Client: The target is Doc, the "death on curing" toxin from bacteria.

Its sequence is: MKLSYSREAISDLIRLREFIASKNPEAAQKIAKSIKKGIAQLKTFPYLGVEVELAPDPETIRDLIIGKYIARYLILKKYVYILRVWHHKEERL

The starting minibinder is: SSERERREREMRAIMERLSKERGISEETMEGLFELFKRGNPEGEVVVEILEEASESDIRFVIRALQ

The predicted pose of the binder on its target:
């Protein structure tokens, strides 16, 4: 399957990287690479994330847990569409 | 740009047809069109959302991206 990122998900990744980089630039790069590598698994294993109970269709809207980070995505026929990415302490819907 | 405006009109026409076929409300289609105009997702992804996702999933997506 193919990946597509929302504009908001790209902005989320930049925000997360910049926050970490203000404290430790090497950690920021390592964590950003780990998040992207984790998300890339969805191309082969789209159902890897956990179902989102508050979503209308929890089978197709899922959360991938990557260390302390969460990527929310929608499963389509040809695409996995990444909606948002956040740190687990930020509390997203 | 007239080219950008033409592409937007063409995509809107496609989205209106798909929404009618699947019973997706005009309000929901408009919300998804605003996301398309912002340039991400790609037009192929927008079409696939309208072809496959339930209207409630589409509304969830729009809300998540506000």
């Amino acid at each position: 399957m193919k990946l597509s990122y929302s504009r908001e998900a790209i902005s989320d990744l930049i925000r997360l990287r910049e926050f970490i980089a203000s404290k430790n630039p090497e950690a920021a790069q390592k964590i950003a690479k780990s998040i992207k590598k984790g998300i890339a698994q969805l191309k082969t294993f789209p159902y890897l994330g956990v179902e989102v109970e508050l979503a209308p269709d929890p089978e197709t809207i899922r959360d991938l847990i990557i260390g302390k980070y969460i990527a929310r995505y929608l499963i389509l026929k040809k695409y996995v569409y990444i909606l948002r990415v956040w740190h687990h302490k930020e509390e997203r819907l | 740009s007239s080219e950008r405006e033409r592409r937007e009109r063409e995509m809107r026409a496609i989205m209106e047809r798909l929404s009618k076929e699947r019973g997706i409300s005009e309000e929901t289609m408009e919300g998804l069109f605003e996301l398309f105009k912002r340039g991400n997702p790609e037009g192929e992804v927008v079409v696939e959302i309208l072809e496959e996702a339930s209207e409630s999933d589409i509304r969830f997506v729009i809300r998540a991206l506000q």

Consultant: All the structures and binding outcomes here come from computational prediction, not from experiment.

Client: The first step makes F60I and Q66R in the binder. What happens?

Consultant: Predicted affinity falls sharply. F60, in helix 4, lies against the target's A55, P56, I61 and R72. Isoleucine keeps A55 and I61 and reaches L54, but loses P56 and R72. Q66 only grazes the target's R84, and arginine finds no lasting partner. The binder's R38 also loses its salt bridge to target E8. A branched side chain may cover this patch less well than a ring, though either mutation could be responsible. The starting design remains the baseline.

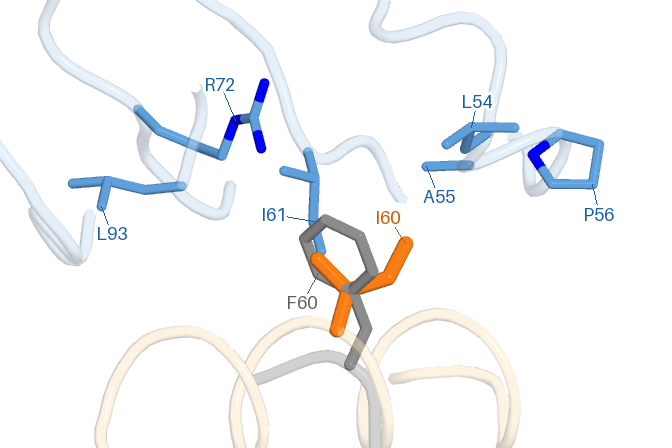
F60I is shown with the target's L54, A55, P56, I61 and R72, with the old side chain gray, the new one orange and target residues blue. Throughout, dashed lines are the polar contacts of just the one model drawn; the text goes by what most predictions agree on, which may be fewer bonds.

Client: What about G31K with P41V?

Consultant: Computed binding goes down, so neither is kept. Position 31, in helix 2, has no steady contact either way, and loop position 41 touches the target's Y81 as proline or valine. The binder's N40 gains a backbone hydrogen bond with target R7 but stops resting against it, and the salt bridge from binder R38 to target E8 disappears. The two mutations' effects can't be separated.

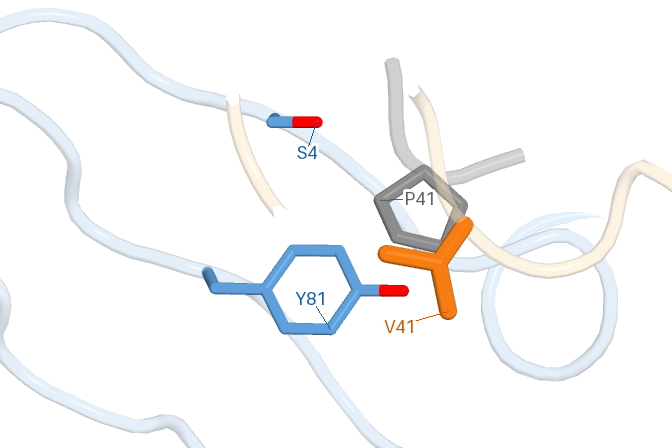
P41V is shown with the target's S4 and Y81.

Client: And F60Y with L65V?

Consultant: The modelled interface improves, and this becomes the baseline. Tyrosine keeps a ring against the target's P56, I61 and R72, and its hydroxyl allows a hydrogen bond to R72. At the end of helix 4, valine holds leucine's contacts with target S6, E8 and L83 while giving up Y81. The new bond or the smaller side chain might help, but they arrive together.

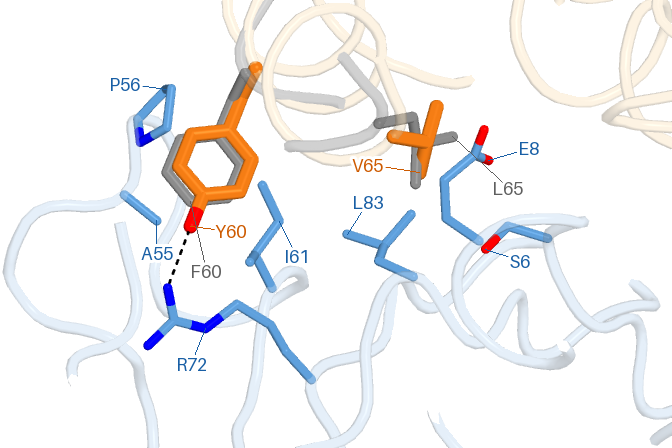
F60Y and L65V are shown with the target's S6, E8, A55, P56, I61, R72 and L83.

Client: How does S54K fare?

Consultant: It is expected to reduce affinity, and is dropped. S54, in the loop before helix 4, hydrogen-bonds to the target's D57, and lysine makes a salt bridge there instead. That sounds attractive, but an exposed bridge from a long, flexible side chain may be worth less than a short, well-placed hydrogen bond.

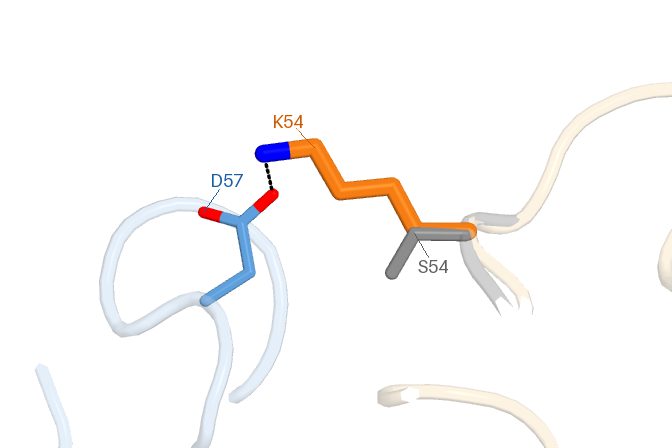
S54K is shown with the target's D57.

Client: What do N40T and E42Y do?

Consultant: By the model, the design is far less likely to bind, so the baseline stands. N40 rests against the target's S6 and R7, whereas threonine makes no lasting contact. E42 only skims target S4 and Y79, and tyrosine doesn't engage. Between them, the binder's P41 loses target Y81. The loop seems to come away from the target, perhaps because branched threonine fits poorly, though E42Y may contribute.

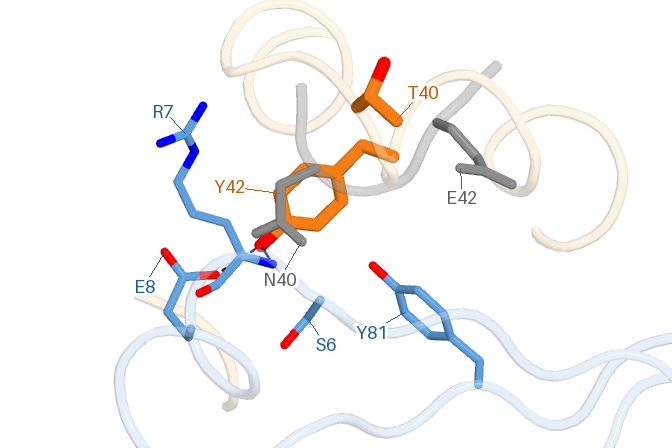
N40T and E42Y are shown with the target's S6, R7, E8 and Y81, the old binder laid onto the new pose.

Client: What comes of D57T in the binder?

Consultant: Predicted affinity rises, giving a new baseline. The binder's aspartate, in helix 4, hydrogen-bonds to the target's T60 and to the backbone of the target's own D57, but that puts two negative charges close together. Threonine gives up those bonds and keeps the contact with target I61. Relief of the repulsion probably outweighs the lost bonds.

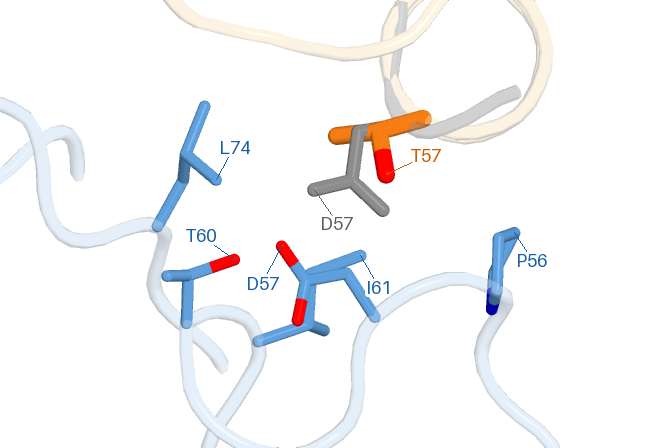
The binder's D57T is shown with the target's P56, D57, T60, I61 and L74.

Client: And E42D?

Consultant: Computed binding is essentially unchanged, and E42 stays. The shorter acid loses the faint contact with the target's S4 and Y79, which suggests it matters little. Elsewhere, binder S54 and T57 gain hydrogen bonds to target D57, without evident benefit.

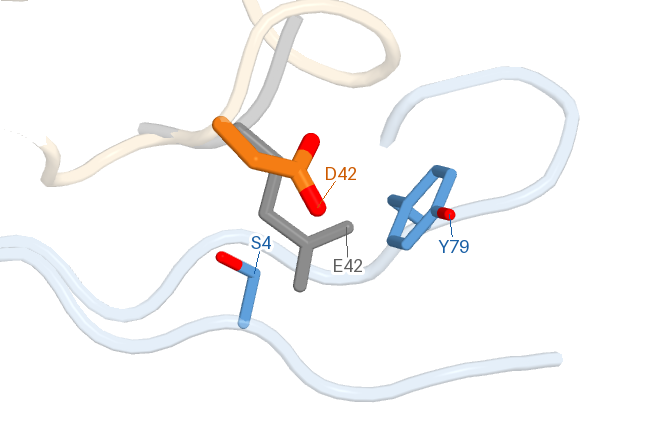
E42D is shown with the target's S4 and Y79.

Client: What about R38L together with Y60F?

Consultant: Predicted affinity holds about level, so the baseline stays. R38, in helix 2, makes a salt bridge with the target's E8 and a backbone hydrogen bond to R7, but also sits near R7's positive charge. Leucine simply leans on R7, shedding both attraction and repulsion. Phenylalanine keeps the ring contacts at 60 without the hydrogen bond to target R72. Unless the mutations offset each other, the ring matters more than its hydroxyl.

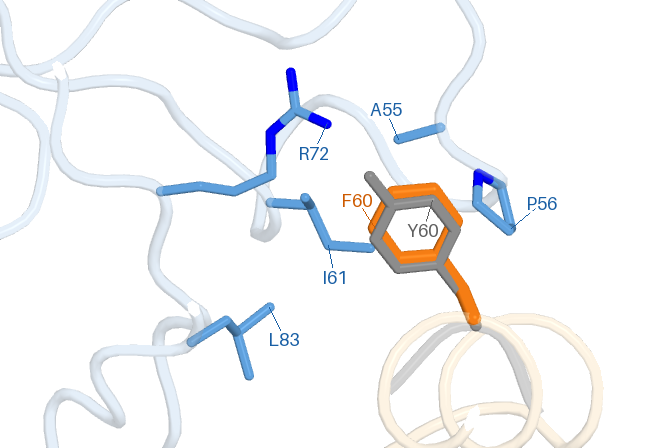
Y60F is shown with the target's A55, P56, I61, R72 and L83.

Client: How about E52N?

Consultant: The modelled interface is neither better nor worse, and E52 is retained. In helix 3, it lies against the target's L76 and K77 and hydrogen-bonds to the K77 backbone. Asparagine only brushes K77, while binder E48 picks up contact with that residue, possibly compensating.

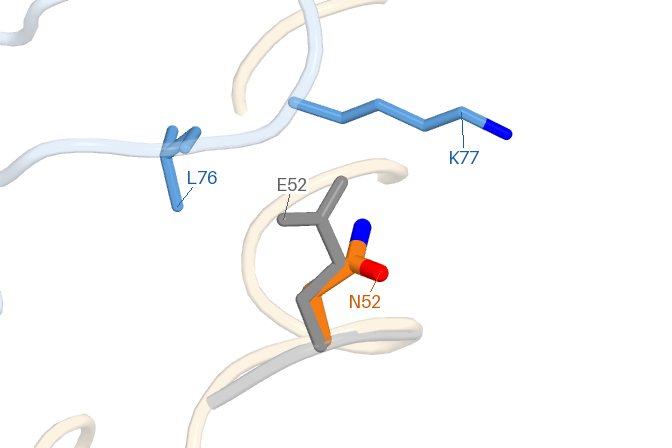
E52N is shown with the target's L76 and K77.

Client: What happens when P41V is paired with E48A?

Consultant: Computed binding goes up, and both mutations join the baseline. Valine still touches the target's Y81. E48, in helix 3, contacts target L76, K78 and Y79 and hydrogen-bonds to the backbone of K77 and K78, while alanine keeps only Y79. Meanwhile, binder N40 gains hydrogen bonds with target R7, E8 and Y81. The R7 bond also appeared with P41V earlier, so replacing proline may let the loop settle differently. That earlier pair lowered predicted affinity, however, and neither mutation is tested alone.

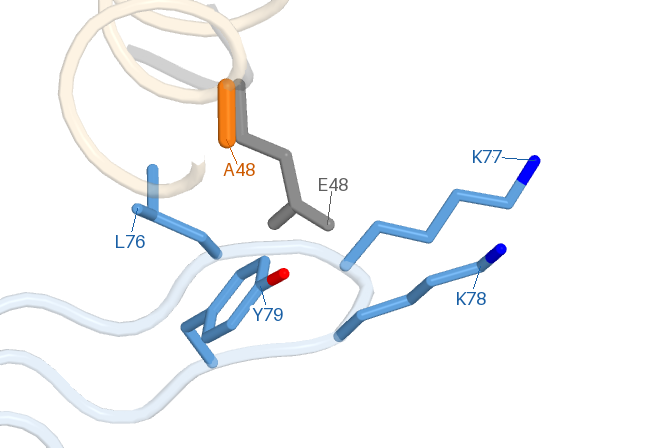
E48A is shown with the target's L76, K77, K78 and Y79.

Client: And V41F from there?

Consultant: The modelled interface deteriorates, so valine stays. Phenylalanine still meets the target's Y81, but binder N40 loses its backbone bond with target R7, and binder I49 loses target L76 and Y81. The bulky ring probably props the surfaces apart.

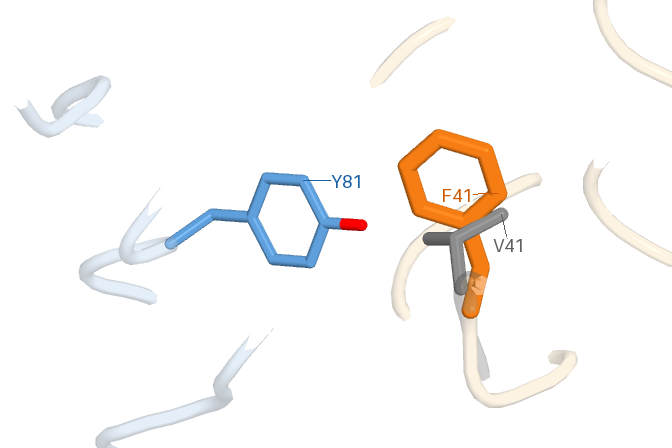
V41F is shown with the target's Y81.

Client: What do V45I and E52R give?

Consultant: Predicted affinity falls, and both are discarded. In helix 3, isoleucine adds the target's S4 to valine's contacts with Y79 and Y81. Arginine stays against target L76 and K77 but loses the bond to the K77 backbone. Binder N40, V41 and I49 all lose their contacts with target Y81. Crowding near that ring could be the cause, as could a positive charge beside the lysine.

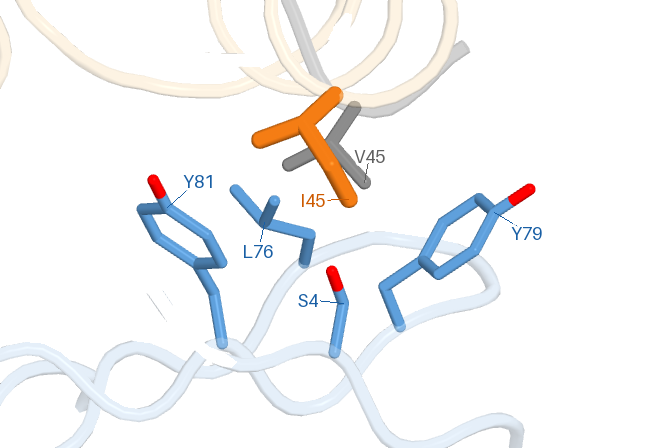
V45I is shown with the target's S4, L76, Y79 and Y81.

Client: How do Y60A and V65Y turn out?

Consultant: Computed binding drops steeply, and the baseline is unchanged. The binder can't be placed reliably, so there are no new contacts to read. Alanine removes the ring that covers the target's A55, P56, I61 and R72, while tyrosine puts bulk where valine fits against S6, E8 and L83. Either could plausibly unseat helix 4.

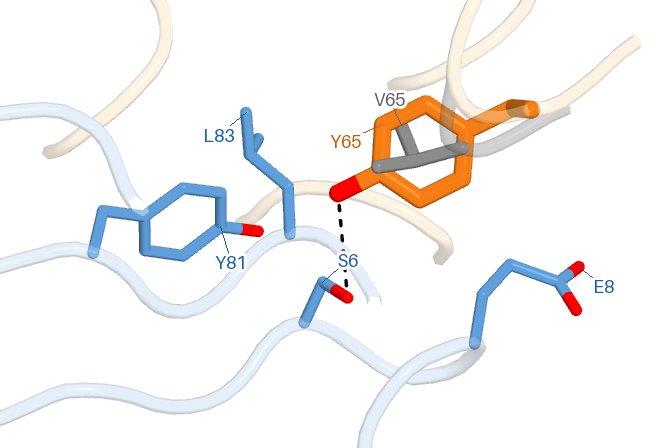
V65Y is shown with the target's S6, E8, Y81 and L83.

Client: What about G39Y?

Consultant: The design is less likely to bind, by the model, so glycine stays. This loop residue hardly meets the target's R7, and tyrosine does lie against it. But binder R38 and N40 lose their backbone bonds to R7, and N40 loses its bond to target E8. Glycine probably permits a turn that positions its neighbours.

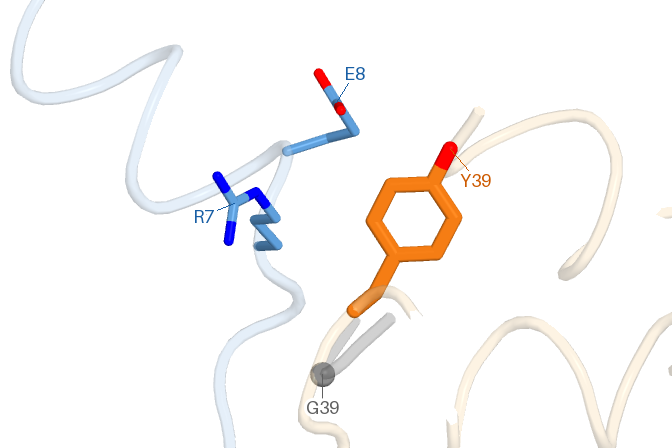
G39Y is shown with the target's R7 and E8.

Client: And S56E with A64E?

Consultant: Predicted affinity hardly moves, and neither is carried forward. Both sit in helix 4. Position 56 touches the target's P56 either way. E64 keeps alanine's backbone hydrogen bond to target R84 and adds salt bridges with R72 and R92. The cost of pulling charged groups out of water may cancel their attraction.

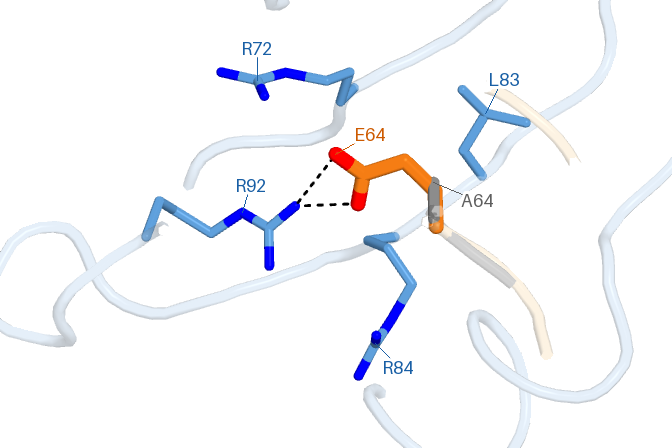
A64E is shown with the target's R72, L83, R84 and R92.

Client: What do A13P and N40Q do?

Consultant: Computed binding stays about the same, as does the baseline. Position 13, in helix 1, has no steady target contact before or after, although proline generally strains a helix. Glutamine, like asparagine, hydrogen-bonds with the target's R7, E8 and Y81, so a longer amide seems able to do the same job.

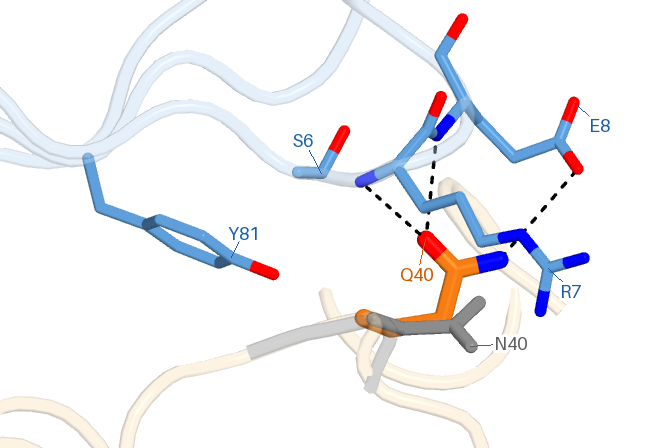
N40Q is shown with the target's S6, R7, E8 and Y81.

Client: Which design is best overall?

Consultant: The one carrying P41V, E48A, D57T, F60Y and L65V. Its predicted binding is far better than the starting design's, and its interface is modelled with confidence.

Its sequence is: SSERERREREMRAIMERLSKERGISEETMEGLFELFKRGNVEGEVVVAILEEASESTIRYVIRAVQ

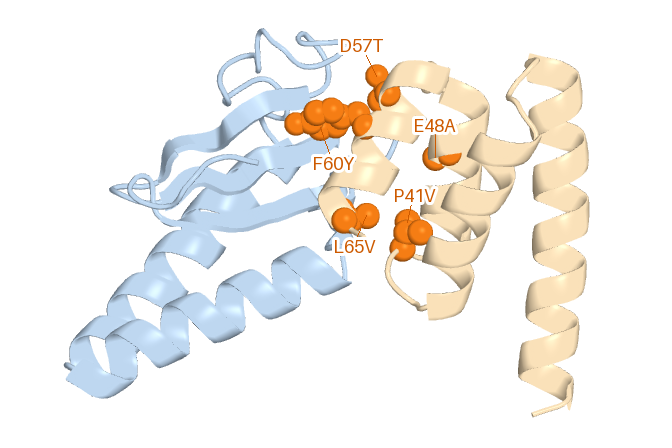
The whole final complex is shown with the target pale blue, the binder pale orange and the side chains that differ from the start as orange spheres.

Client: So what does this target want from a binder?

Consultant: In helix 4, the predictions favor an aromatic ring at binder position 60, over the target's A55, P56, I61 and R72. They favor small, neutral, polar residues at 54 and 57 beside the target's D57, and modest hydrophobic ones at 61 and 65 against its L83.

Around the target's L76, Y79 and Y81, the best modelled fit uses compact nonpolar residues: binder V41, V45, A48 and I49. Facing target R7 and E8, the predictions favor glycine at binder position 39 and an amide side chain at 40.

They disfavor an acid at binder position 57, lysine at 54, and bulky rings at 39 or 41. Losing the ring at 60, threonine at 40 and tyrosine at 65 also look risky, though each appears only alongside another mutation. The salt bridges added at 54 and 64 bring no predicted gain, so a close fit without charge repulsion seems to count for more than extra contacts.